The target is an Hpt domain-containing protein from Lachnospiraceae, possibly a single domain of it.

Target sequence: MGVFIDKLEAYGADTEVGLARFAGDEGLYERCFYMLIDDENFATLQEAVAAKKYDEAFSAAHALKGVVGNLELAPLYQAVSVAVESLRASKLDNIEAEVAKVAEEYEKIKAL

Starting nanobody (numbered sequentially, not by an antibody scheme): QVQLVEYGGGSVQAGGYLRLSCVASGSTSSILLMGWYRQAPGKERELVASITSRGITAYADSVKGRFTISRDNAKNTVYLQMNSLKPEDTAVYYCAALALDGIIVLYWGQGTQVTVSS

In silico complex, binder last:
């Protein structure tokens, strides 16, 4: 088990499921992680919520949810999913707090 | 669905060269990365080289400087140029493609034998 997988496990990722998706190839998992983790979607989500552009916020959050789900990044996936469902339902009372939680989890992912 | 077919395997003497090709068909627009893995008898399958859709390459330490991966996007084909071959390079070489079409799926070819004799 390599350093990357150890860091993901410490974060709380579901690395057993993630590794299985990549045929047990830790290096492929790591390369896919860096290919798919993209500041653009997260930055767009933050900016759109701050500007109250909720259609754009939904699109960015939905894209981010897909990426983090495929990488089995469970804590970030959970936080993004909450924001996605609030945006889908136009239940915006707590959206700033929900995106702040996404930001918190995303920063942990960037530190890996 | 993605289908992969390998070409170019064979037998050569040590110090020789071979060029493998892998042609992808099907849902090729979903491919993020293609690469070559190899498996010698009694050993686990290992990465040899990979290349992303943007052209970023990675190599196993054991082949750096000897093998070169490249791609032809118009033909949906990746190549592995194998120079300065050693008996230790003897293995079945498998083409692989990592695709994202809603979910991540890793596709494999049937494999092609490379044999390097001393």
């Amino acid at each position: 088990m390599g350093v990357f997988i150890d860091k993901l496990e410490a974060y709380g990722a579901d690395t057993e499921v993630g590794l299985a998706r990549f045929a047990g190839d830790e290096g492929l998992y790591e390369r896919c992680f860096y290919m798919l983790i993209d500041d653009e979607n997260f930055a767009t989500l933050q900016e759109a919520v701050a500007a109250k552009k909720y259609d754009e916020a939904f699109s960015a959050a939905h894209a981010l949810k897909g990426v983090v789900g495929n990488l089995e990044l469970a804590p970030l996936y959970q936080a993004v999913s909450v924001a996605v469902e609030s945006l889908r339902a136009s239940k915006l009372d707590n959206i700033e707090a929900e995106v702040a939680k996404v930001a918190e989890e995303y920063e942990k992912i960037k530190a890996l | 669905q993605v289908q992969l077919v390998e070409y170019g395997g064979g037998s050569v003497q040590a110090g020789g060269y071979l060029r493998l090709s892998c042609v992808a068909s099907g849902s090729t627009s979903s491919i993020l990365l293609m690469g070559w893995y190899r498996q010698a008898p009694g050993k686990e399958r290992e990465l040899v080289a990979s290349i992303t859709s943007r052209g970023i390459t990675a190599y196993a330490d054991s082949v750096k400087g000897r093998f070169t991966i490249s791609r032809d996007n118009a033909k949906n084909t990746v190549y592995l140029q194998m120079n300065s071959l050693k008996p230790e390079d003897t293995a079945v070489y498998y083409c692989a493609a990592l695709a994202l079409d809603g979910i991540i799926v890793l596709y494999w070819g049937q494999g092609t034998q490379v044999t390097v004799s001393s």

All structures and effects described here are computed predictions, with no binding measurements behind them.

## Variant 1: I104A

With I104A, affinity for the target will probably fall steeply relative to the starting design. Ile104, in the binder's CDR3, rests against the target's Arg21, Phe22 and Asn70, and its backbone hydrogen bonds to Asn70. With alanine, the model cannot place the binder reliably. A methyl group is probably too small to fill this space between helical residues.

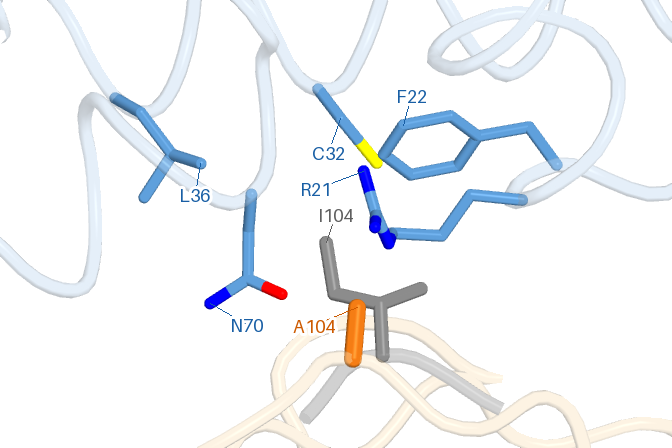
I104A near target Arg21, Phe22 and Asn70, with the old side chain gray, the new one orange and target residues blue. Throughout, dashed lines are the polar contacts of just the one model drawn; only those that persist from model to model count as bonds in the text.

## Variant 2: L32G, L100I, I104L

Next come L32G, L100I and I104L, and predicted binding worsens sharply. In the starting design, CDR1's Leu32 only grazes the target's Cys32, Met35 and Leu36, while CDR3's Leu100 lies against Leu36. The variant has no dependable binding mode, so the loss cannot be traced to any one substitution.

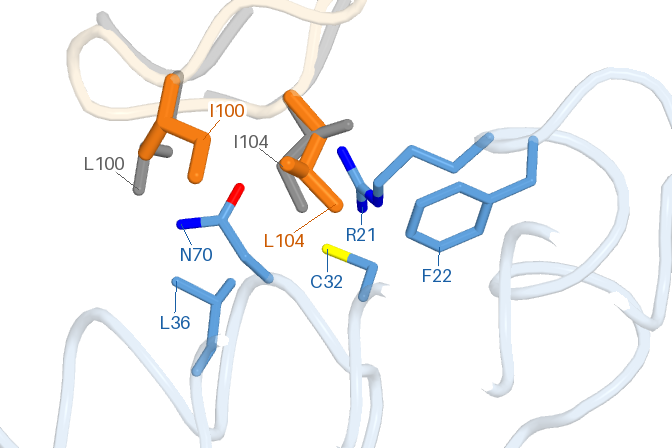
I104L and L100I, overlaid on the earlier design's pose, near target Phe22, Leu36 and Asn70.

## Variant 3: L100Y

In the L100Y variant, the binder's modelled hold on the target is stronger. Tyrosine keeps leucine's contact with target Leu36, extends to Val67 and Asn70, and hydrogen bonds to the Val67 backbone. Its ring and hydroxyl seem to suit a greasy patch with a polar edge. Binder Leu32 also settles against Met35, and Ile104 against Leu36. This becomes the incumbent, the best design so far.

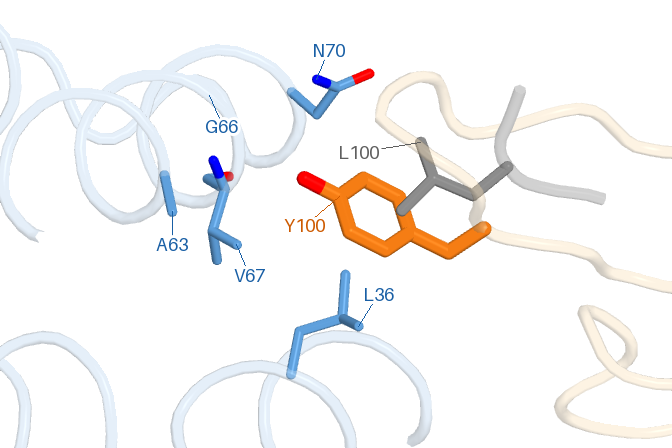
L100Y near target Leu36, Val67 and Asn70.

## Variant 4: Y100N, I103V, L106A

Together, Y100N, I103V and L106A are expected to weaken binding greatly. These CDR3 substitutions remove the Tyr100 ring, trim Ile103 at the fringe of target Asn70, and shorten Leu106, which covers target Leu28. No credible complex emerges, plausibly because too much nonpolar surface goes at once.

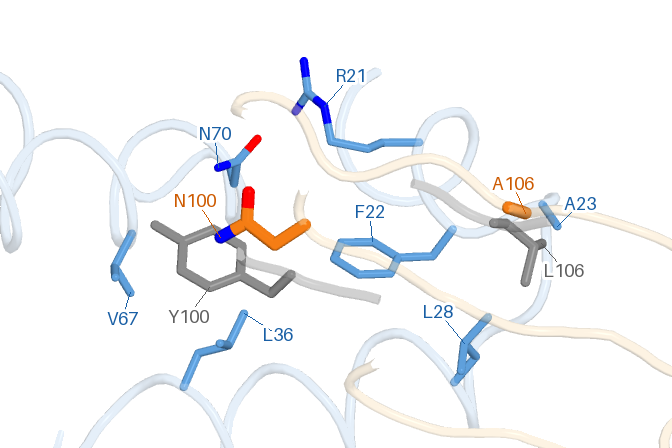
Y100N and L106A near target Leu28, Leu36 and Val67.

## Variant 5: Y100M, V105T

The predicted outcome of Y100M with V105T is a loss of affinity. Methionine still reaches target Leu36 and Val67, but gives up the Asn70 contact and the hydrogen bond. Binder Leu33 also loses Met35, and Ile104 loses Leu36. CDR3 position 105 has no lasting target contact as either residue, making the missing tyrosine the likelier cause.

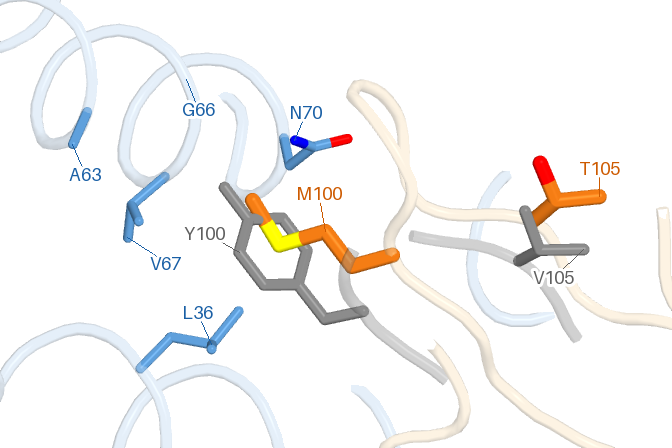
Y100M and V105T, with target Leu36, Val67 and Asn70.

## Variant 6: L33I, S50D

With L33I and S50D, affinity will probably increase. In CDR1, Ile33 keeps leucine's contacts with target Leu28 and Met35 and adds Arg31. In CDR2, Asp50 turns serine's hydrogen bond to Arg31 into a salt bridge, matching that helix's positive charge. Either could contribute, and both join Tyr100 in the new incumbent.

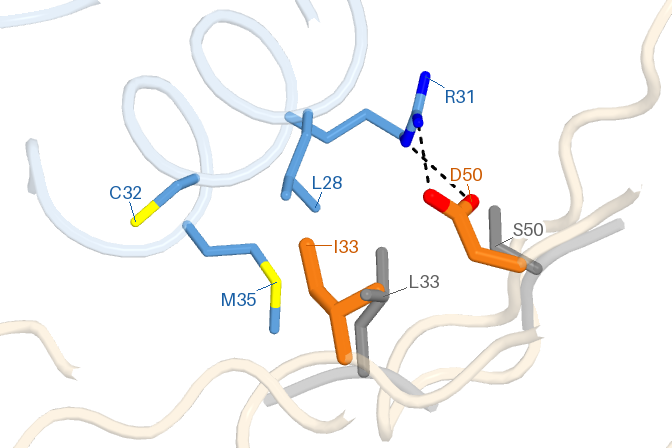
L33I and S50D near target Leu28, Arg31 and Met35.

## Variant 7: D50S, Y100M

Here D50S is paired with Y100M, and computed binding worsens. Ser50 offers target Arg31 only a neutral hydrogen bond, while Met100 again lacks tyrosine's reach to Asn70 and its bond to the Val67 backbone. Both polar attachments are diminished, and their shares of the loss cannot be separated.

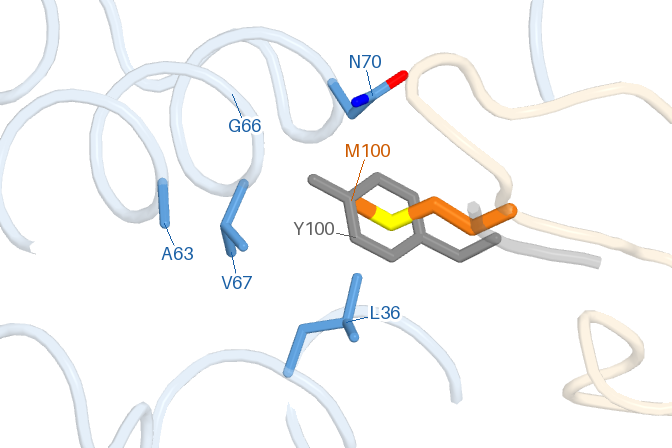
Y100M near target Leu36, Val67 and Asn70.

## Variant 8: I33L, I104L

In the I33L, I104L variant, the predicted hold is much weaker. Leu33 retains target Leu28 but lets go of Arg31 and Met35. Leu104 keeps Phe22 and Asn70, including the backbone hydrogen bond, and exchanges Arg21 and Leu36 for Cys32. The two residue types are the same size, so branching probably matters at one or both positions.

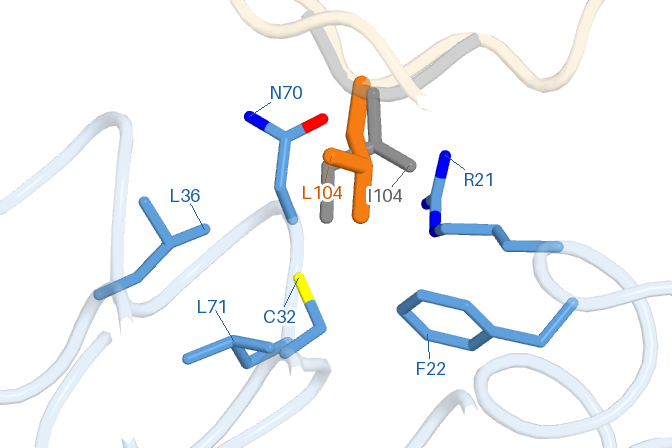
I104L near target Phe22, Cys32 and Asn70.

## Variant 9: I33F, D50G

I33F and D50G are expected to weaken binding severely, and the model finds no convincing placement. Both positions face target Arg31 in the incumbent. Glycine cannot form the salt bridge, and a phenyl ring may crowd the space Ile33 occupies beside Leu28 and Met35.

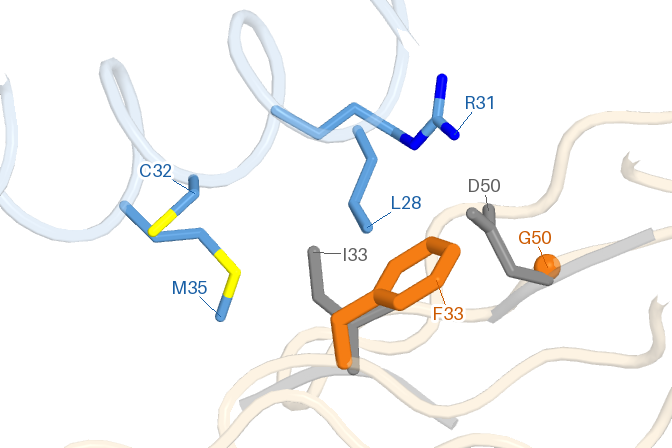
I33F and D50G, overlaid on the earlier design's pose, near target Leu28, Arg31 and Met35.

## Variant 10: I104Y, L106M

For I104Y with L106M, the computed result is a large loss, with the docking left uncertain. Tyrosine may be too bulky for Ile104's place between target Phe22, Leu36 and Asn70. Flexible methionine might also cover Leu28 less well than Leu106 does.

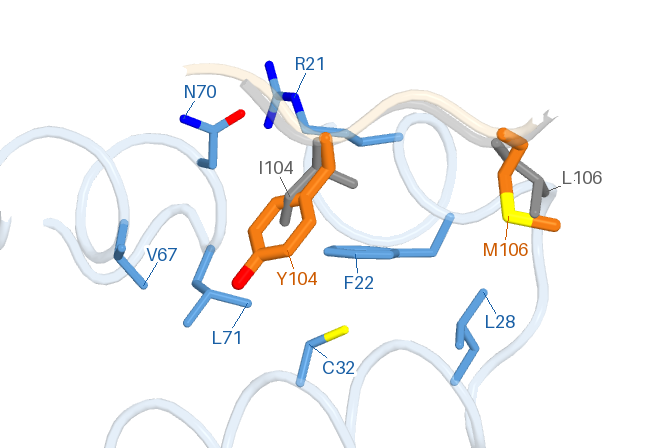
I104Y and L106M near target Phe22, Leu28 and Asn70.

## Variant 11: D50Q, Y100V, L106P

With D50Q, Y100V and L106P, affinity will probably drop far, and no reliable complex is predicted. Glutamine lacks the charge to pair with target Arg31, valine lacks tyrosine's reach toward Val67, and proline may distort CDR3 where it meets Leu28. Any of these could be responsible.

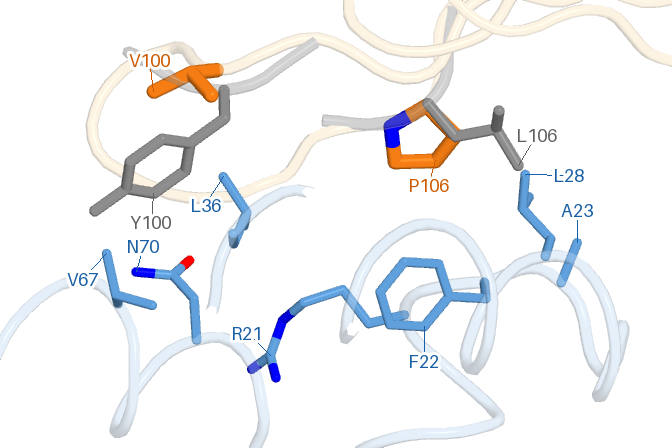
Y100V and L106P, overlaid on the earlier design's pose, near target Leu28, Leu36 and Val67.

## Variant 12: I104L

This time I104L stands alone, and predicted binding holds about level. Leucine keeps target Phe22, Leu36, Asn70 and the backbone hydrogen bond, trading Arg21 for Cys32. Its tolerance here suggests that variant 8 suffers from I33L, alone or in combination. The incumbent keeps Ile104.

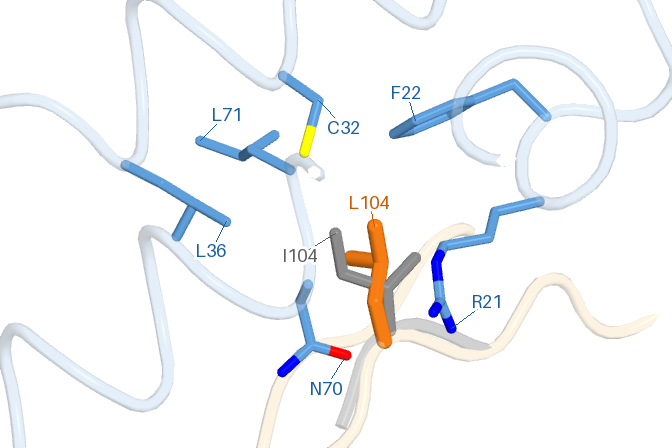
I104L near target Phe22, Cys32, Leu36 and Asn70.

## Variant 13: L32E, I103N, V105T

In the L32E, I103N, V105T variant, the modelled hold is stronger. Glu32 stays against target Met35 but leaves Leu36, Asn103 skims Gly66, Val67 and Asn70, and Thr105 makes no stable contact. Polar side chains may suit these peripheral, presumably water-exposed positions.

The interface also shifts. Binder Leu98 and Tyr100 gain Met35, and Tyr100 now hydrogen bonds to Asp39, in a target loop, instead of the Val67 backbone. Binder Ile33 loses Leu28, and Thr52 loses Met35. All three substitutions enter the incumbent.

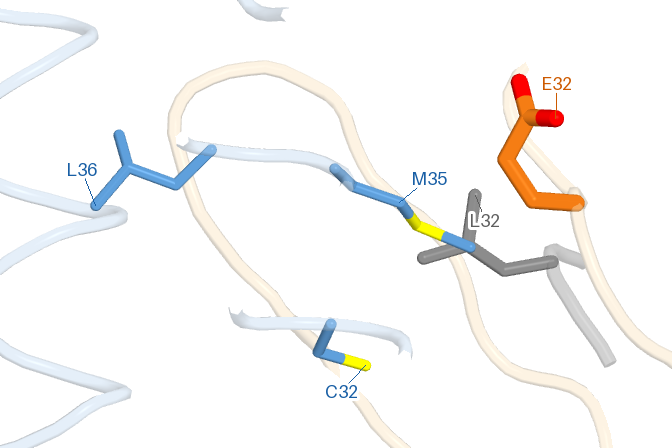
L32E near target Cys32, Met35 and Leu36.

## Variant 14: E32L, Y100F, I104L

E32L, Y100F and I104L together are expected to weaken binding greatly. Leu32 regains target Leu36, and Leu104 swaps Val67 and Leu71 for Arg21 and Leu36. Phe100 picks up Asn70 but loses Met35 and, lacking a hydroxyl, the bond to Asp39. Binder Leu98 also loses Met35, and framework Trp108 loses Ala23. New contacts from binder Thr52, Ala58 and Gly102 apparently do not compensate.

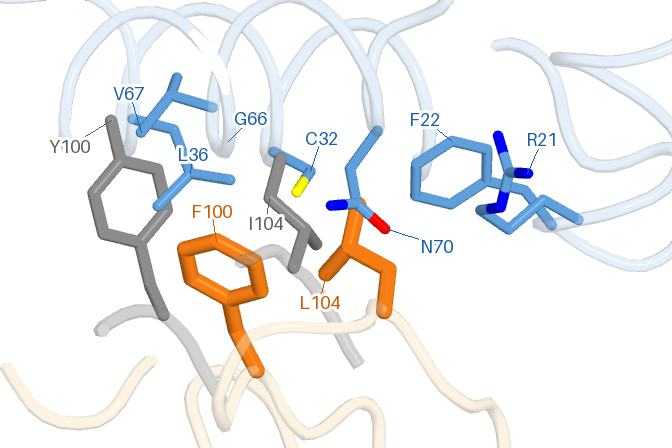
I104L and Y100F near target Phe22, Leu36, Val67 and Asn70.

## Variant 15: D50L, I104L

The predicted outcome of D50L with I104L is a heavy loss, with no trustworthy docking. Leu50 removes a like-charge approach to target Asp25, but also the Arg31 salt bridge. The lost bridge is the likelier cause, although the earlier tolerance of I104L may not extend to this incumbent, where Ile104 also meets Val67 and Leu71.

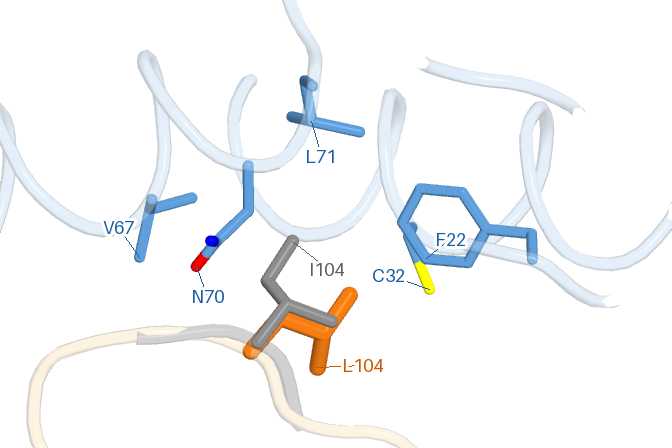
I104L, overlaid on the earlier design's pose, near target Phe22, Val67, Asn70 and Leu71.

## Variant 16: L98W, N103E, L106I

With L98W, N103E and L106I, affinity will probably decrease sharply, and the binder's position is unresolved. CDR3's Leu98 nestles among target Phe22, Leu28, Cys32 and Met35, where tryptophan may not fit. The added charge at 103 and the altered branching at 106, beside Phe22 and Leu28, could also contribute.

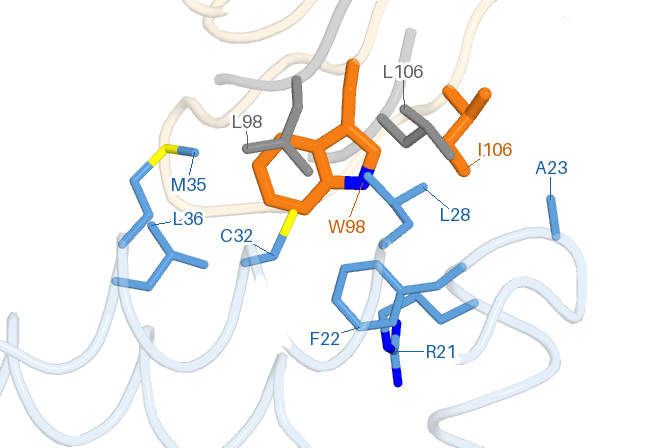
L98W and L106I near target Phe22, Leu28, Cys32 and Met35.

## Variant 17: N103I

N103I is considered by itself, and computed binding worsens. Both residues only brush target Gly66, Val67 and Asn70, so the contacts do not explain the difference. The reversal does suggest that Asn103 accounts for some of the gain in variant 13.

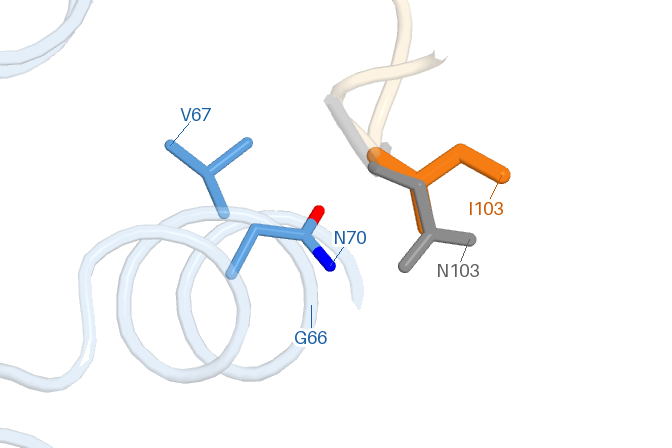
N103I near target Gly66, Val67 and Asn70.

## Variant 18: Y100F, L106F

In the Y100F, L106F variant, the predicted hold is far weaker. Phe100 keeps target Met35 and Leu36 but loses Val67 and Asp39, hydrogen bond included. Phe106 adds Ala23 to Phe22 and Leu28. Binder Gly102 gains a backbone bond to Asn70 and Ile104 gains Arg21, but Leu98 and Ile104 both lose Cys32, and Leu98 loses Met35. The missing hydroxyl, the larger residue at 106, or both may unseat CDR3.

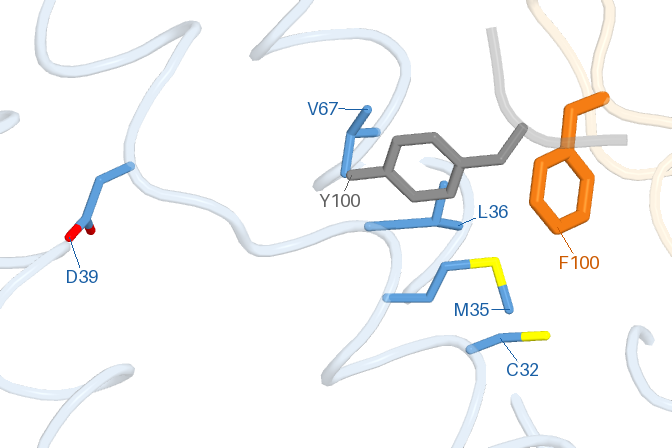
Y100F near target Met35, Leu36, Asp39 and Val67.

## Variant 19: D50S, L98F

D50S with L98F is expected to weaken binding greatly, leaving no well-defined complex. Serine gives up the salt bridge to target Arg31, and phenylalanine may overfill Leu98's place among Phe22, Leu28, Cys32 and Met35. Neither effect is isolated.

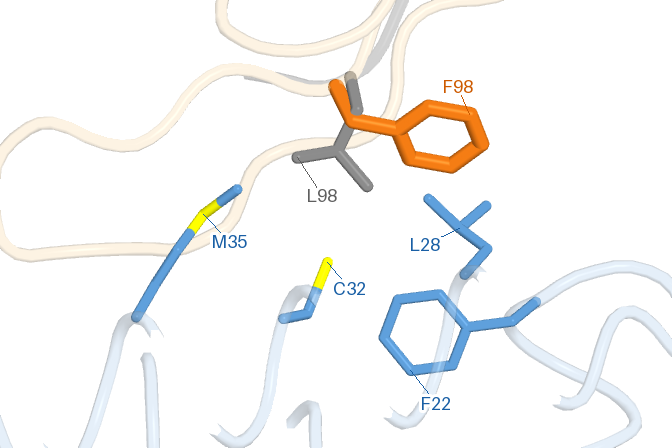
L98F near target Phe22, Leu28, Cys32 and Met35.

## What the target wants

The best design overall is variant 13, which carries L32E, L33I, S50D, L100Y, I103N and V105T. It is predicted to bind far better than the starting design, with a confidently modelled interface.

Final sequence: QVQLVEYGGGSVQAGGYLRLSCVASGSTSSIEIMGWYRQAPGKERELVADITSRGITAYADSVKGRFTISRDNAKNTVYLQMNSLKPEDTAVYYCAALAYDGNITLYWGQGTQVTVSS

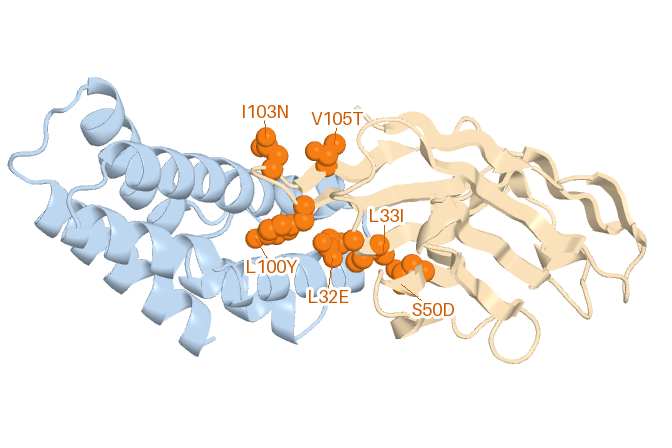
The final complex, with the target pale blue, the binder pale orange and side chains that differ from the start as orange spheres.

The predictions favor medium-sized aliphatic side chains at binder positions 98, 104 and 106, covering the helical surface around target Phe22, Leu28 and Cys32. Tyrosine is preferred at 100, where it lies against Met35, Leu36 and Val67 and can hydrogen bond to Asp39. Aspartate at 50 pairs with Arg31 despite nearby Asp25, and isoleucine at 33 meets Met35. Framework Tyr37 bonds to Asp25 and Trp108 contacts Ala23, though neither is varied. At the rim, asparagine is favored over isoleucine at 103, and Glu32 and Thr105 are compatible with the best design.

The predictions argue against shrinking Ile104 to alanine, replacing Tyr100, removing the charge at 50, or putting aromatic rings at 33, 98, 104 or 106. Apart from I104A, these warnings rest mostly on combined substitutions, so the cost of each alone remains uncertain.